# Nanobody design against 2-amino-4-hydroxy-6-hydroxymethyldihydropteridine pyrophosphokinase

Target sequence: MKVGIGVGTNQGKREEQIREALAFLKRLTEGEHFLCSSIWETEPVDCPIGSPPFLNCVVEIDTSLSSRSLLQRLQDFEISQGRLPLSEREKNGPRPIDLDILYYGSNIIVEPDLLIPHPRICQRRFVLGPLAEIRPELILPGYSKTIKSLLHELDKNNTRLDKTPEK

Starting nanobody, numbered sequentially along the chain: EVQLVESGGGLVQPGGSLRLSCAASDYTIRFTVMGWYRQAPGKGREFVAAIIPGGAKVYADSVKGRFTISRDNSKNTVYLQMNSLRAEDTAVYYCAAADESQSRLAYWGQGTQVTVSS

Predicted complex (target, then binder):
């Protein structure tokens, strides 16, 4: 099953956290299939005042894990990297690493605690931009346009997001 | 505050039709997953239908071909057209919407009663 995963962080050692997440995802993929975008830097949106910029990338892996098992593995990794419940910290506190399932093969999943494809994917340039680097011709289940086309539509609405140069 | 308000429920004979509405406030339905669930007395909440931002529609097998979900972005409202109603469709119908975190249906309406009986 080809699975798209969004990787994001805006805390502390952001580059190190991305590197740890990519190493984890590379171990998680089955076989040699591992596509990874460049790293993008974006301004925080709908975040507490004073939040640092995000680093984002998108990865595609191949897995035989069910969508539920995959979600659990991603959540376990987030916890291992110091993610704390919001009730235990101030809202301005650290948010180390986020791993989001963007798509899971050609499946549409609507469960109270699992929504695939990710509901916001077409509104977020920090997702569509990186995804277009690795899968520009992908058509997500339930959509009629390619990732490249969706990105052009988003840019036509004048969303300005800075891109982190590749190293 | 996000609010979802269902309407359009009522009493209908088997084979009849109803149209449910879910009006959203403080929440833009265009860019998210919207869904309908139902709960019969003494049973758990059951998935009925959903519409995703790309426009695709998903239905439970028990309602496929009889129910149609749709969305009117100008009225910020989701609909469930229910045709060929059966007694087993009797339930409270709930509207649900995804939260900002993309991972769950966090917003739920109060529900509207649908009763199918002769």
């Amino acid at each position: 099953m080809k699975v798209g995963i969004g990787v994001g962080t805006n805390q502390g050692k952001r580059e190190e956290q991305i590197r740890e997440a990519l190493a984890f995802l590379k171990r998680l993929t089955e076989g040699e299939h591992f596509l990874c975008s460049s790293i993008w830097e974006t301004e925080p949106v709908d975040c507490p005042i004073g939040s640092p910029p995000f680093l984002n990338c998108v990865v595609e892996i191949d897995t035989s894990l069910s969508s539920r098992s995959l979600l659990q593995r991603l959540q376990d990794f987030e916890i291992s990297q110091g993610r704390l419940p919001l009730s235990e910290r101030e809202k301005n506190g650290p948010r180390p690493i986020d791993l989001d399932i963007l798509y899971y093969g050609s499946n549409i999943i609507v469960e109270p605690d699992l929504l695939i494809p990710h509901p916001r994917i077409c509104q977020r340039r920090f997702v569509l931009g990186p995804l277009a680097e690795i899968r520009p011709e992908l058509i997500l289940p339930g959509y009629s346009k390619t990732i490249k086309s969706l990105l052009h539509e988003l840019d036509k609405n004048n969303t300005r997001l800075d891109k982190t140069p590749e190293k | 505050e996000v609010q979802l308000v269902e309407s359009g429920g009522g009493l209908v004979q088997p084979g009849g039709s109803l149209r449910l509405s879910c009006a959203a406030s403080d929440y833009t339905i265009r860019f998210t997953v919207m869904g309908w669930y139902r709960q019969a007395p003494g049973k758990g909440r059951e998935f009925v239908a959903a519409i995703i931002p790309g426009g695709a529609k998903v239905y439970a097998d028990s309602v496929k071909g009889r129910f149609t979900i749709s969305r009117d972005n100008s009225k910020n409202t989701v609909y469930l057209q229910m045709n060929s109603l059966r007694a087993e469709d009797t339930a409270v119908y709930y509207c649900a919407a995804a939260d900002e975190s993309q991972s769950r249906l966090a917003y739920w309406g109060q529900g509207t009663q649908v009763t199918v009986s002769s």

All structures and changes in binding described here are computed predictions, and none is confirmed by measurement.

## Contacts along the target's Ile108 to Pro119 stretch

The first candidate, V58S+L105Y, is predicted to bind far less tightly than the starting design, which remains the parent sequence. In the parent, binder Val58 rests against target Ile108, while binder Leu105 lies against target Pro112 and Leu115 and makes a backbone hydrogen bond with Pro112. Serine offers less nonpolar surface and tyrosine needs more room, so either could be responsible. The candidate cannot be placed reliably on the target, so its contacts are unknown.

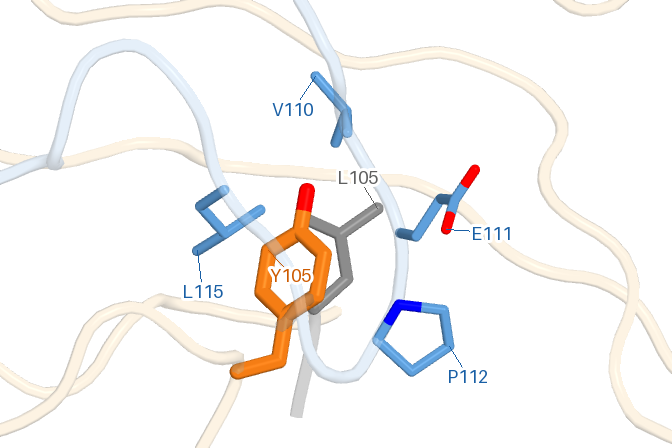
L105Y beside target Pro112 and Leu115, with the old side chain in gray, the new one in orange and target residues in blue. The close-ups each come from a single predicted structure, whose polar contacts are dashed; the discussion ignores those that don't recur across predictions.

Upon T32S+P53V, the complex is expected to form about as readily, and neither mutation is kept. Binder position 32 loses its faint contact with target Pro119 and Arg120, while Val53 meets Pro119 more fully than proline does. Binder Gln102 gains target Arg120 and binder Ile52 loses target Gly142, so these small changes may cancel.

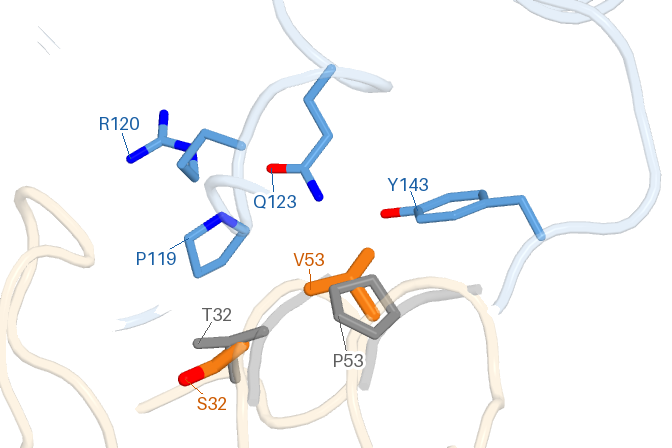
T32S+P53V with target Pro119, Arg120, Gln123 and Tyr143.

A50M+R104L greatly weakens predicted binding and is dropped. In the parent sequence, binder Ala50 sits against target Val110, and binder Arg104 against target Asp113. No dependable binding arrangement emerges for the candidate. Methionine may crowd a space suited to a methyl group, and leucine removes a positive charge beside an acid, but the two effects cannot be separated.

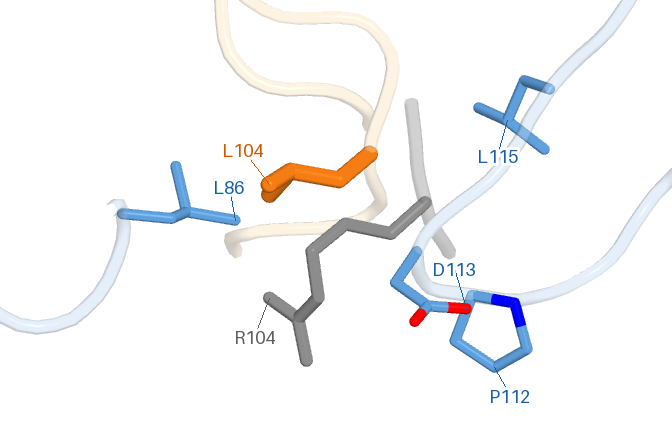
R104L with target Leu86, Pro112, Asp113 and Leu115.

## CDR3 beside target Leu115 and Arg120

After S103G+R104K, the computed affinity is about the same, and the parent sequence stands. Binder Ser103 only grazes target residues 113 to 115, whereas Gly103 forms a backbone-to-backbone hydrogen bond with Leu115, which binder Val33 now also reaches. Lys104 keeps both the positive charge and the contact with target Asp113. The added contacts bring no evident net gain.

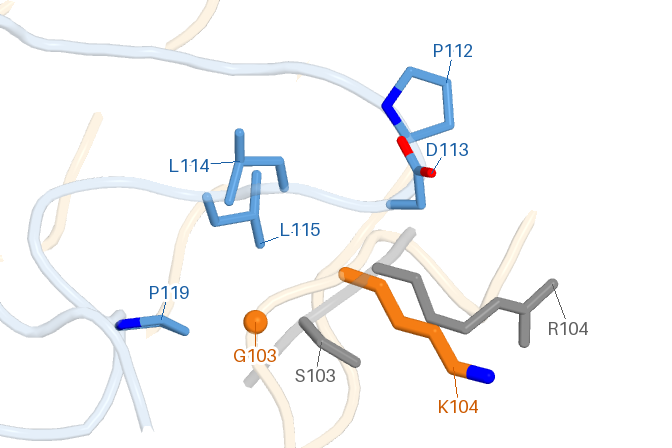
S103G+R104K with target Asp113, Leu114 and Leu115.

Where Q102M is made, modelled affinity is roughly preserved, and the mutation is not kept. Binder Gln102 just brushes target His118, while methionine lies against target Pro119 and Arg120. That extra packing may be offset by binder Ile52 losing target Gly142.

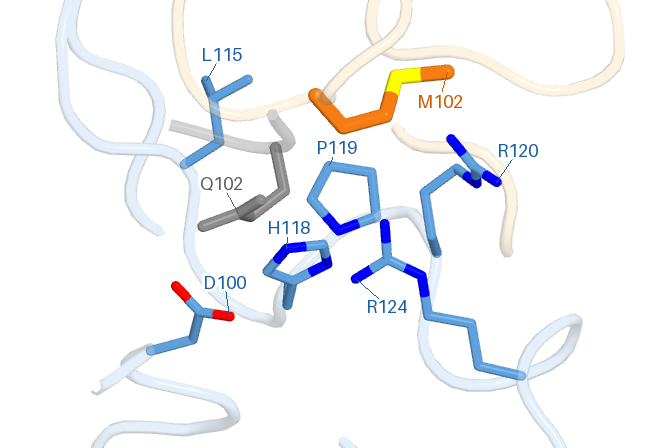
Q102M with target His118, Pro119 and Arg120.

## CDR2 near target Gly142 and Tyr143, and CDR3 positions 103 and 104

Taken alone, G54N is predicted to bind about as tightly as the parent sequence and is set aside. Binder Gly54 has only glancing contact with target Gly142 and Tyr143. Asparagine meets both and hydrogen-bonds to the Gly142 backbone, and binder Gln102 gains target Arg120. However, binder Phe31, Ile52 and Arg104 each lose packing, which may balance the gains.

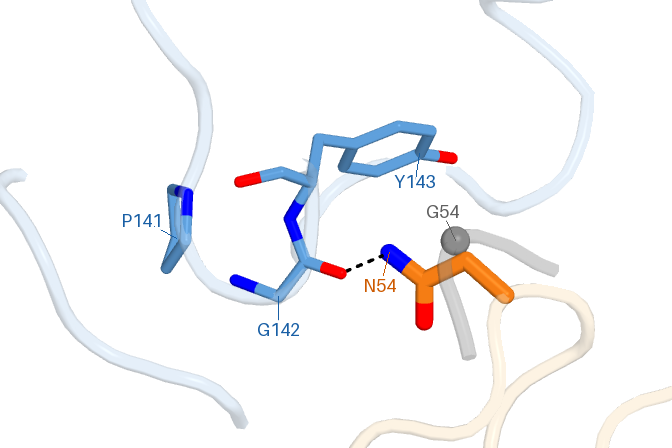
G54N with target Pro141, Gly142 and Tyr143.

Upon G54F+R104K, the complex is expected to form less readily, so the parent sequence stays. Binder Phe54 reaches target Cys122 and Tyr143, but binder Lys104 only skims target Asp113. Again, binder Gln102 gains target Arg120 and binder Ile52 loses target Gly142. Since R104K is tolerated alongside S103G, the bulky ring is the likelier cause, perhaps by shifting how the binder sits.

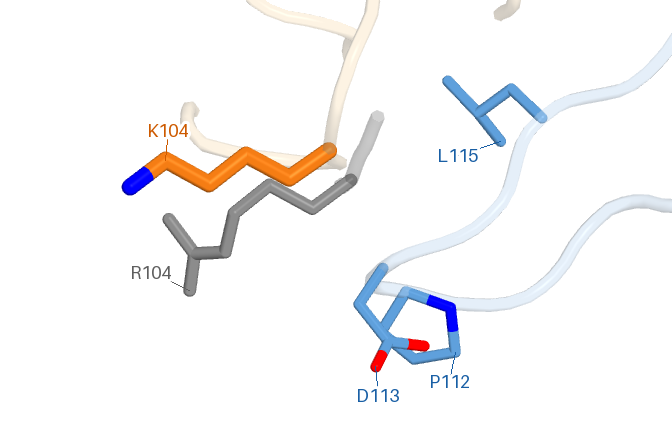
R104K with target Pro112, Asp113 and Leu115.

P53L+S103F sharply weakens modelled binding and is discarded. Binder Pro53 and Ser103 touch the target only lightly, near Pro119 and Leu115 respectively, and the candidate gives no trustworthy structure for comparison. Both replacements are larger, so crowding is plausible: light contact need not mean spare room.

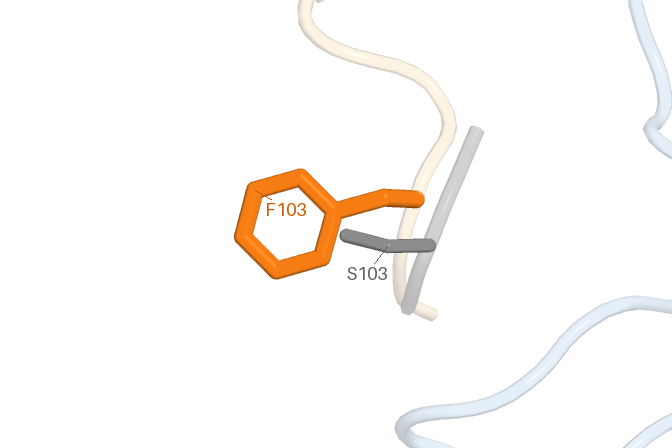
Close-up of S103F on the binder.

## The loops around target His118, Pro119 and Arg120

After Y27M+A98S, the predicted affinity is higher, and this candidate becomes the parent sequence. Binder Met27 loses the tyrosine's slight contact with target Arg120, while binder Ser98 stays against target Pro119 as alanine does. Nearby, binder Val33 moves from target Pro119 to Leu115, and binder Ser103 gains a hydrogen bond to the Leu115 backbone. The benefit may come from a small resettling of the loops, though this pair alone cannot show which mutation drives it.

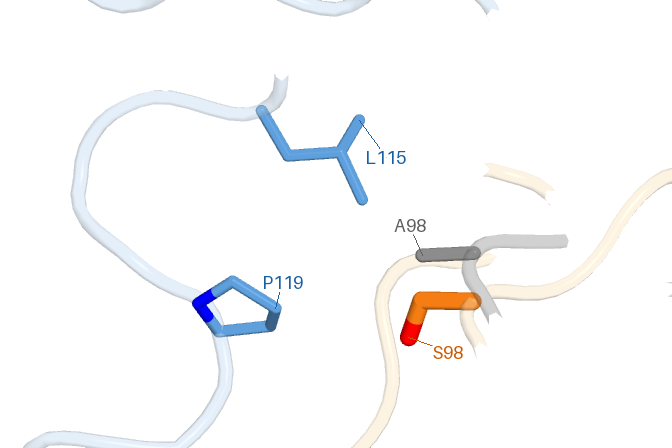
A98S with target Leu115 and Pro119.

Where T32S+G55D is made, computed affinity holds about level, and neither mutation is carried forward. Binder Ser32 turns a marginal contact with target Arg120 into a hydrogen bond, and binder Val33 regains target Pro119. Binder Asp55, like the glycine it replaces, hardly meets target Gly142. The new hydrogen bond may do little more than replace bonds to water.

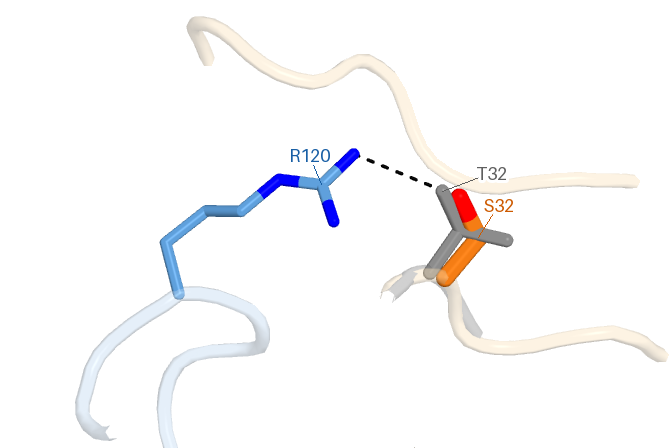
T32S with target Arg120.

The V33A+S98N candidate is expected to bind less tightly than the parent sequence and is dropped. Binder Val33 lies against target Val110 and Leu115, whereas alanine only grazes Leu115 and Pro119. Binder Asn98 adds Leu115 to that position's Pro119 contact, and binder Ser103 gains a backbone-to-backbone bond with Leu115. Losing the valine's nonpolar packing may outweigh these additions, or asparagine may fit poorly.

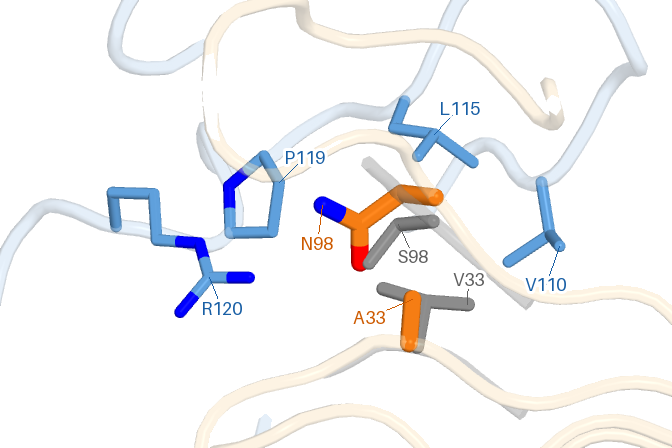
V33A+S98N with target Val110, Leu115 and Pro119.

## CDR3 between target Leu115 and Arg124

Upon S101E+S103A, the complex is predicted to form more readily, and both mutations join the parent sequence. Binder Ser103 hydrogen-bonds to the target Leu115 backbone and touches His118. Ala103 bonds to Leu115 through its own backbone and nestles against Leu115, His118 and Pro119, a largely nonpolar patch that should suit a methyl group. Binder Glu101, like the serine, makes only slight contacts, though its charge may complement nearby target Arg124. Neither mutation is tested separately.

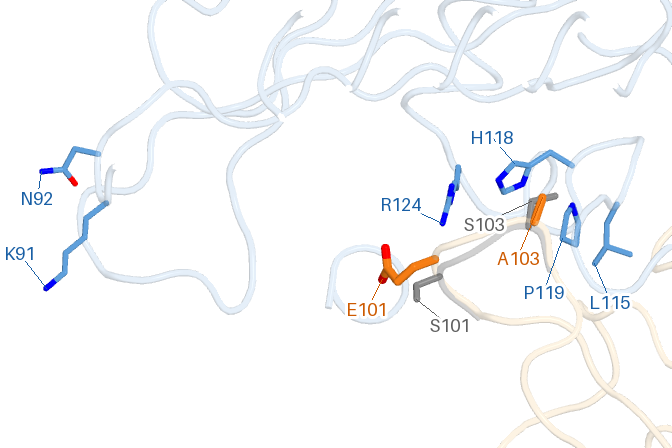
S101E+S103A with target Leu115, His118, Pro119 and Arg124.

A56R+E100P weakens computed binding and is not kept. Binder Arg56 adds target Ile108 to the alanine's Gly142 contact, but binder Ile52 loses Gly142. Binder Pro100 keeps a backbone hydrogen bond to target Arg124 while giving up the glutamate's packing against Arg120. These losses, or proline's rigidity, may outweigh a new salt bridge between binder Glu101 and target Arg124.

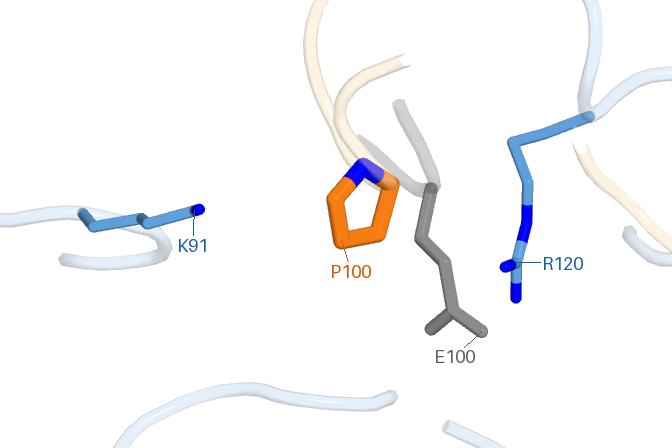
E100P with target Lys91 and Arg120.

After S98Y+A103L, the modelled affinity is much lower, and the parent sequence stands. Binder Tyr98 covers target Leu115 as well as Pro119, but binder Leu103 loses all of the alanine's steady contacts, including the backbone bond. Binder Val33 also leaves target Val110, and a new salt bridge from binder Glu100 to target Arg124 does not compensate. Larger side chains at these two positions probably push part of CDR3 off the surface.

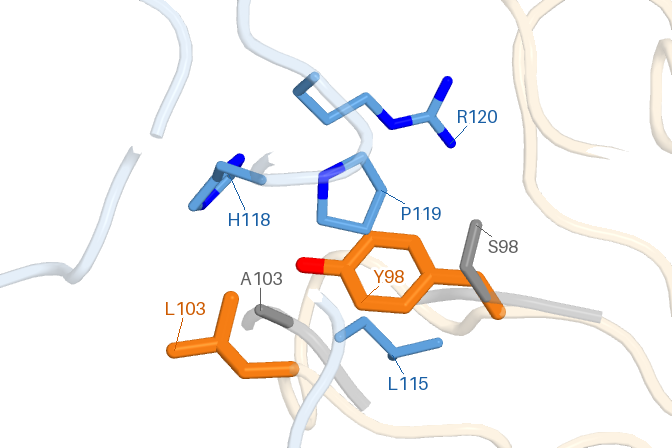
S98Y+A103L with target Leu115, His118 and Pro119.

## Polar contacts at target Gly142, Asp113 and Arg120

Where G54N+R104S is made, predicted affinity falls, and the pair is dropped. Binder Asn54 again replaces a glancing contact with a bond to the target Gly142 backbone and packing against Tyr143, while binder Ile52 loses Gly142. Binder Ser104 still touches target Asp113 but carries no charge. Because G54N alone is neutral in an earlier parent, losing the arginine is the likelier cause.

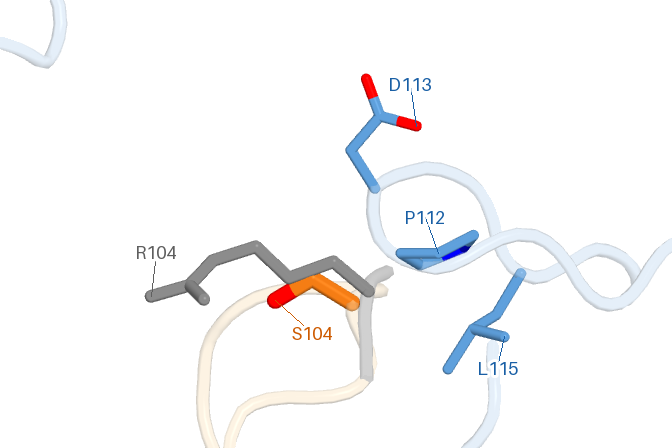
R104S with target Pro112, Asp113 and Leu115.

Taken alone, the reversion M27Y is predicted to bind more tightly than the parent sequence, and it is kept. Binder Met27 has no stable target contact, whereas tyrosine hydrogen-bonds to target Arg120. Binder Glu100 trades its packing against Arg120 for a backbone hydrogen bond, and binder Glu101 gains one to target His118, although binder Val33 loses target Val110. Tyrosine's reach and polar tip appear to suit the arginine. This also suggests that A98S supplies the gain in Y27M+A98S.

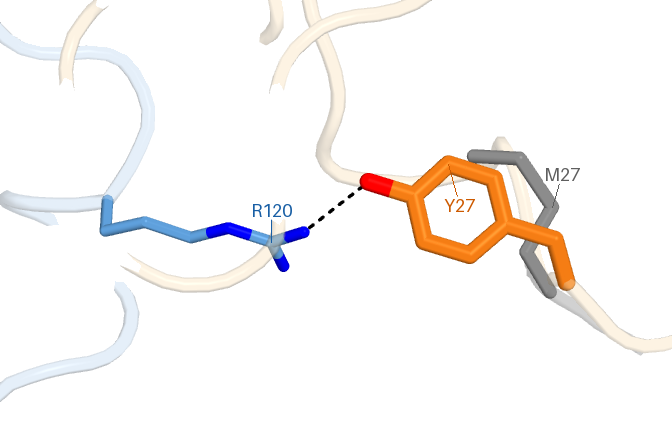
M27Y with target Arg120.

Upon E100R+Q102T, the complex is expected to form about as readily, and the parent sequence is unchanged. Binder Arg100 keeps the backbone hydrogen bond to target Arg120 despite the charge reversal, suggesting that side-chain charge matters little here. Binder Gln102 only skims target Arg83, Arg89 and His118, and threonine retains just the light His118 contact.

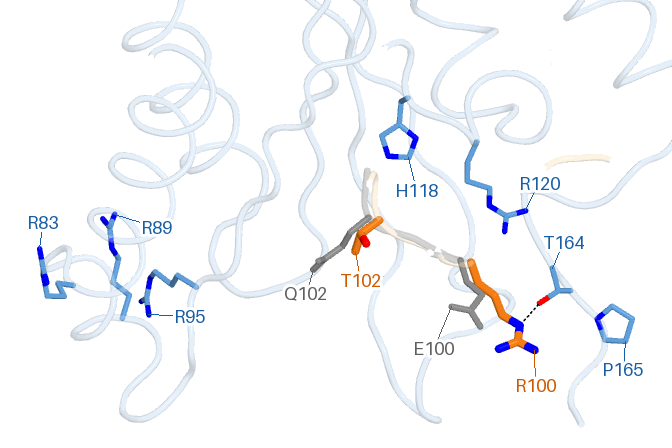
E100R+Q102T with target Arg83, Arg89, His118 and Arg120.

## The whole interface

The best design carries A98S+S101E+S103A and is predicted to bind far better than the starting nanobody.

Final sequence: EVQLVESGGGLVQPGGSLRLSCAASDYTIRFTVMGWYRQAPGKGREFVAAIIPGGAKVYADSVKGRFTISRDNSKNTVYLQMNSLRAEDTAVYYCAASDEEQARLAYWGQGTQVTVSS

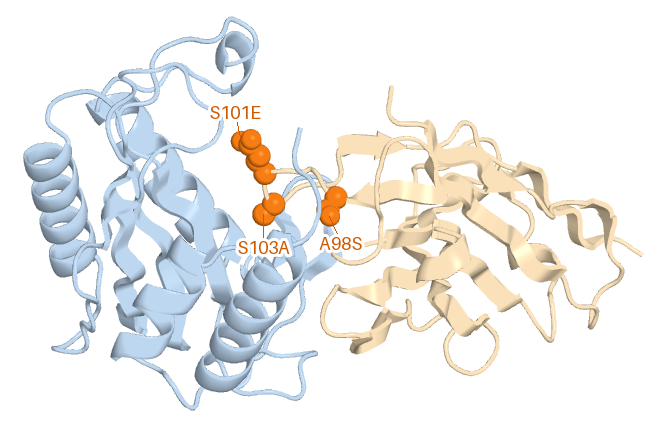
The final complex, with the target in pale blue, the binder in pale orange and the side chains of A98S+S101E+S103A as orange spheres.

The predictions favor a binder that covers the target's nonpolar Ile108, Val110, Pro112, Leu115 and Pro119 with hydrophobic side chains. Binder Val33, Tyr37, Phe47, Ala50, Ile52, Pro53, Val58, Leu105 and Trp108 provide that cover. CDR3 adds backbone hydrogen bonds, from Ala103 and Leu105 to target Leu115 and Pro112, and from residues 99 to 101 to target His118, Arg120 and Arg124.

On the binder, they favor small residues at 98 and 103, with serine and alanine in the best design alongside glutamate at 101. They also favor tyrosine at 27 facing target Arg120, and probably a positive charge at 104 beside target Asp113. Binder positions 32 and 102 tolerate the replacements tried.

The predictions disfavor candidates that put bulky residues at binder positions 50, 54, 98, 103 or 105, shrink Val33 or Val58, or combine Arg56 with Pro100, although each of these warnings comes from paired mutations. An extra hydrogen bond or salt bridge brings little predicted benefit in several candidates that give up existing packing.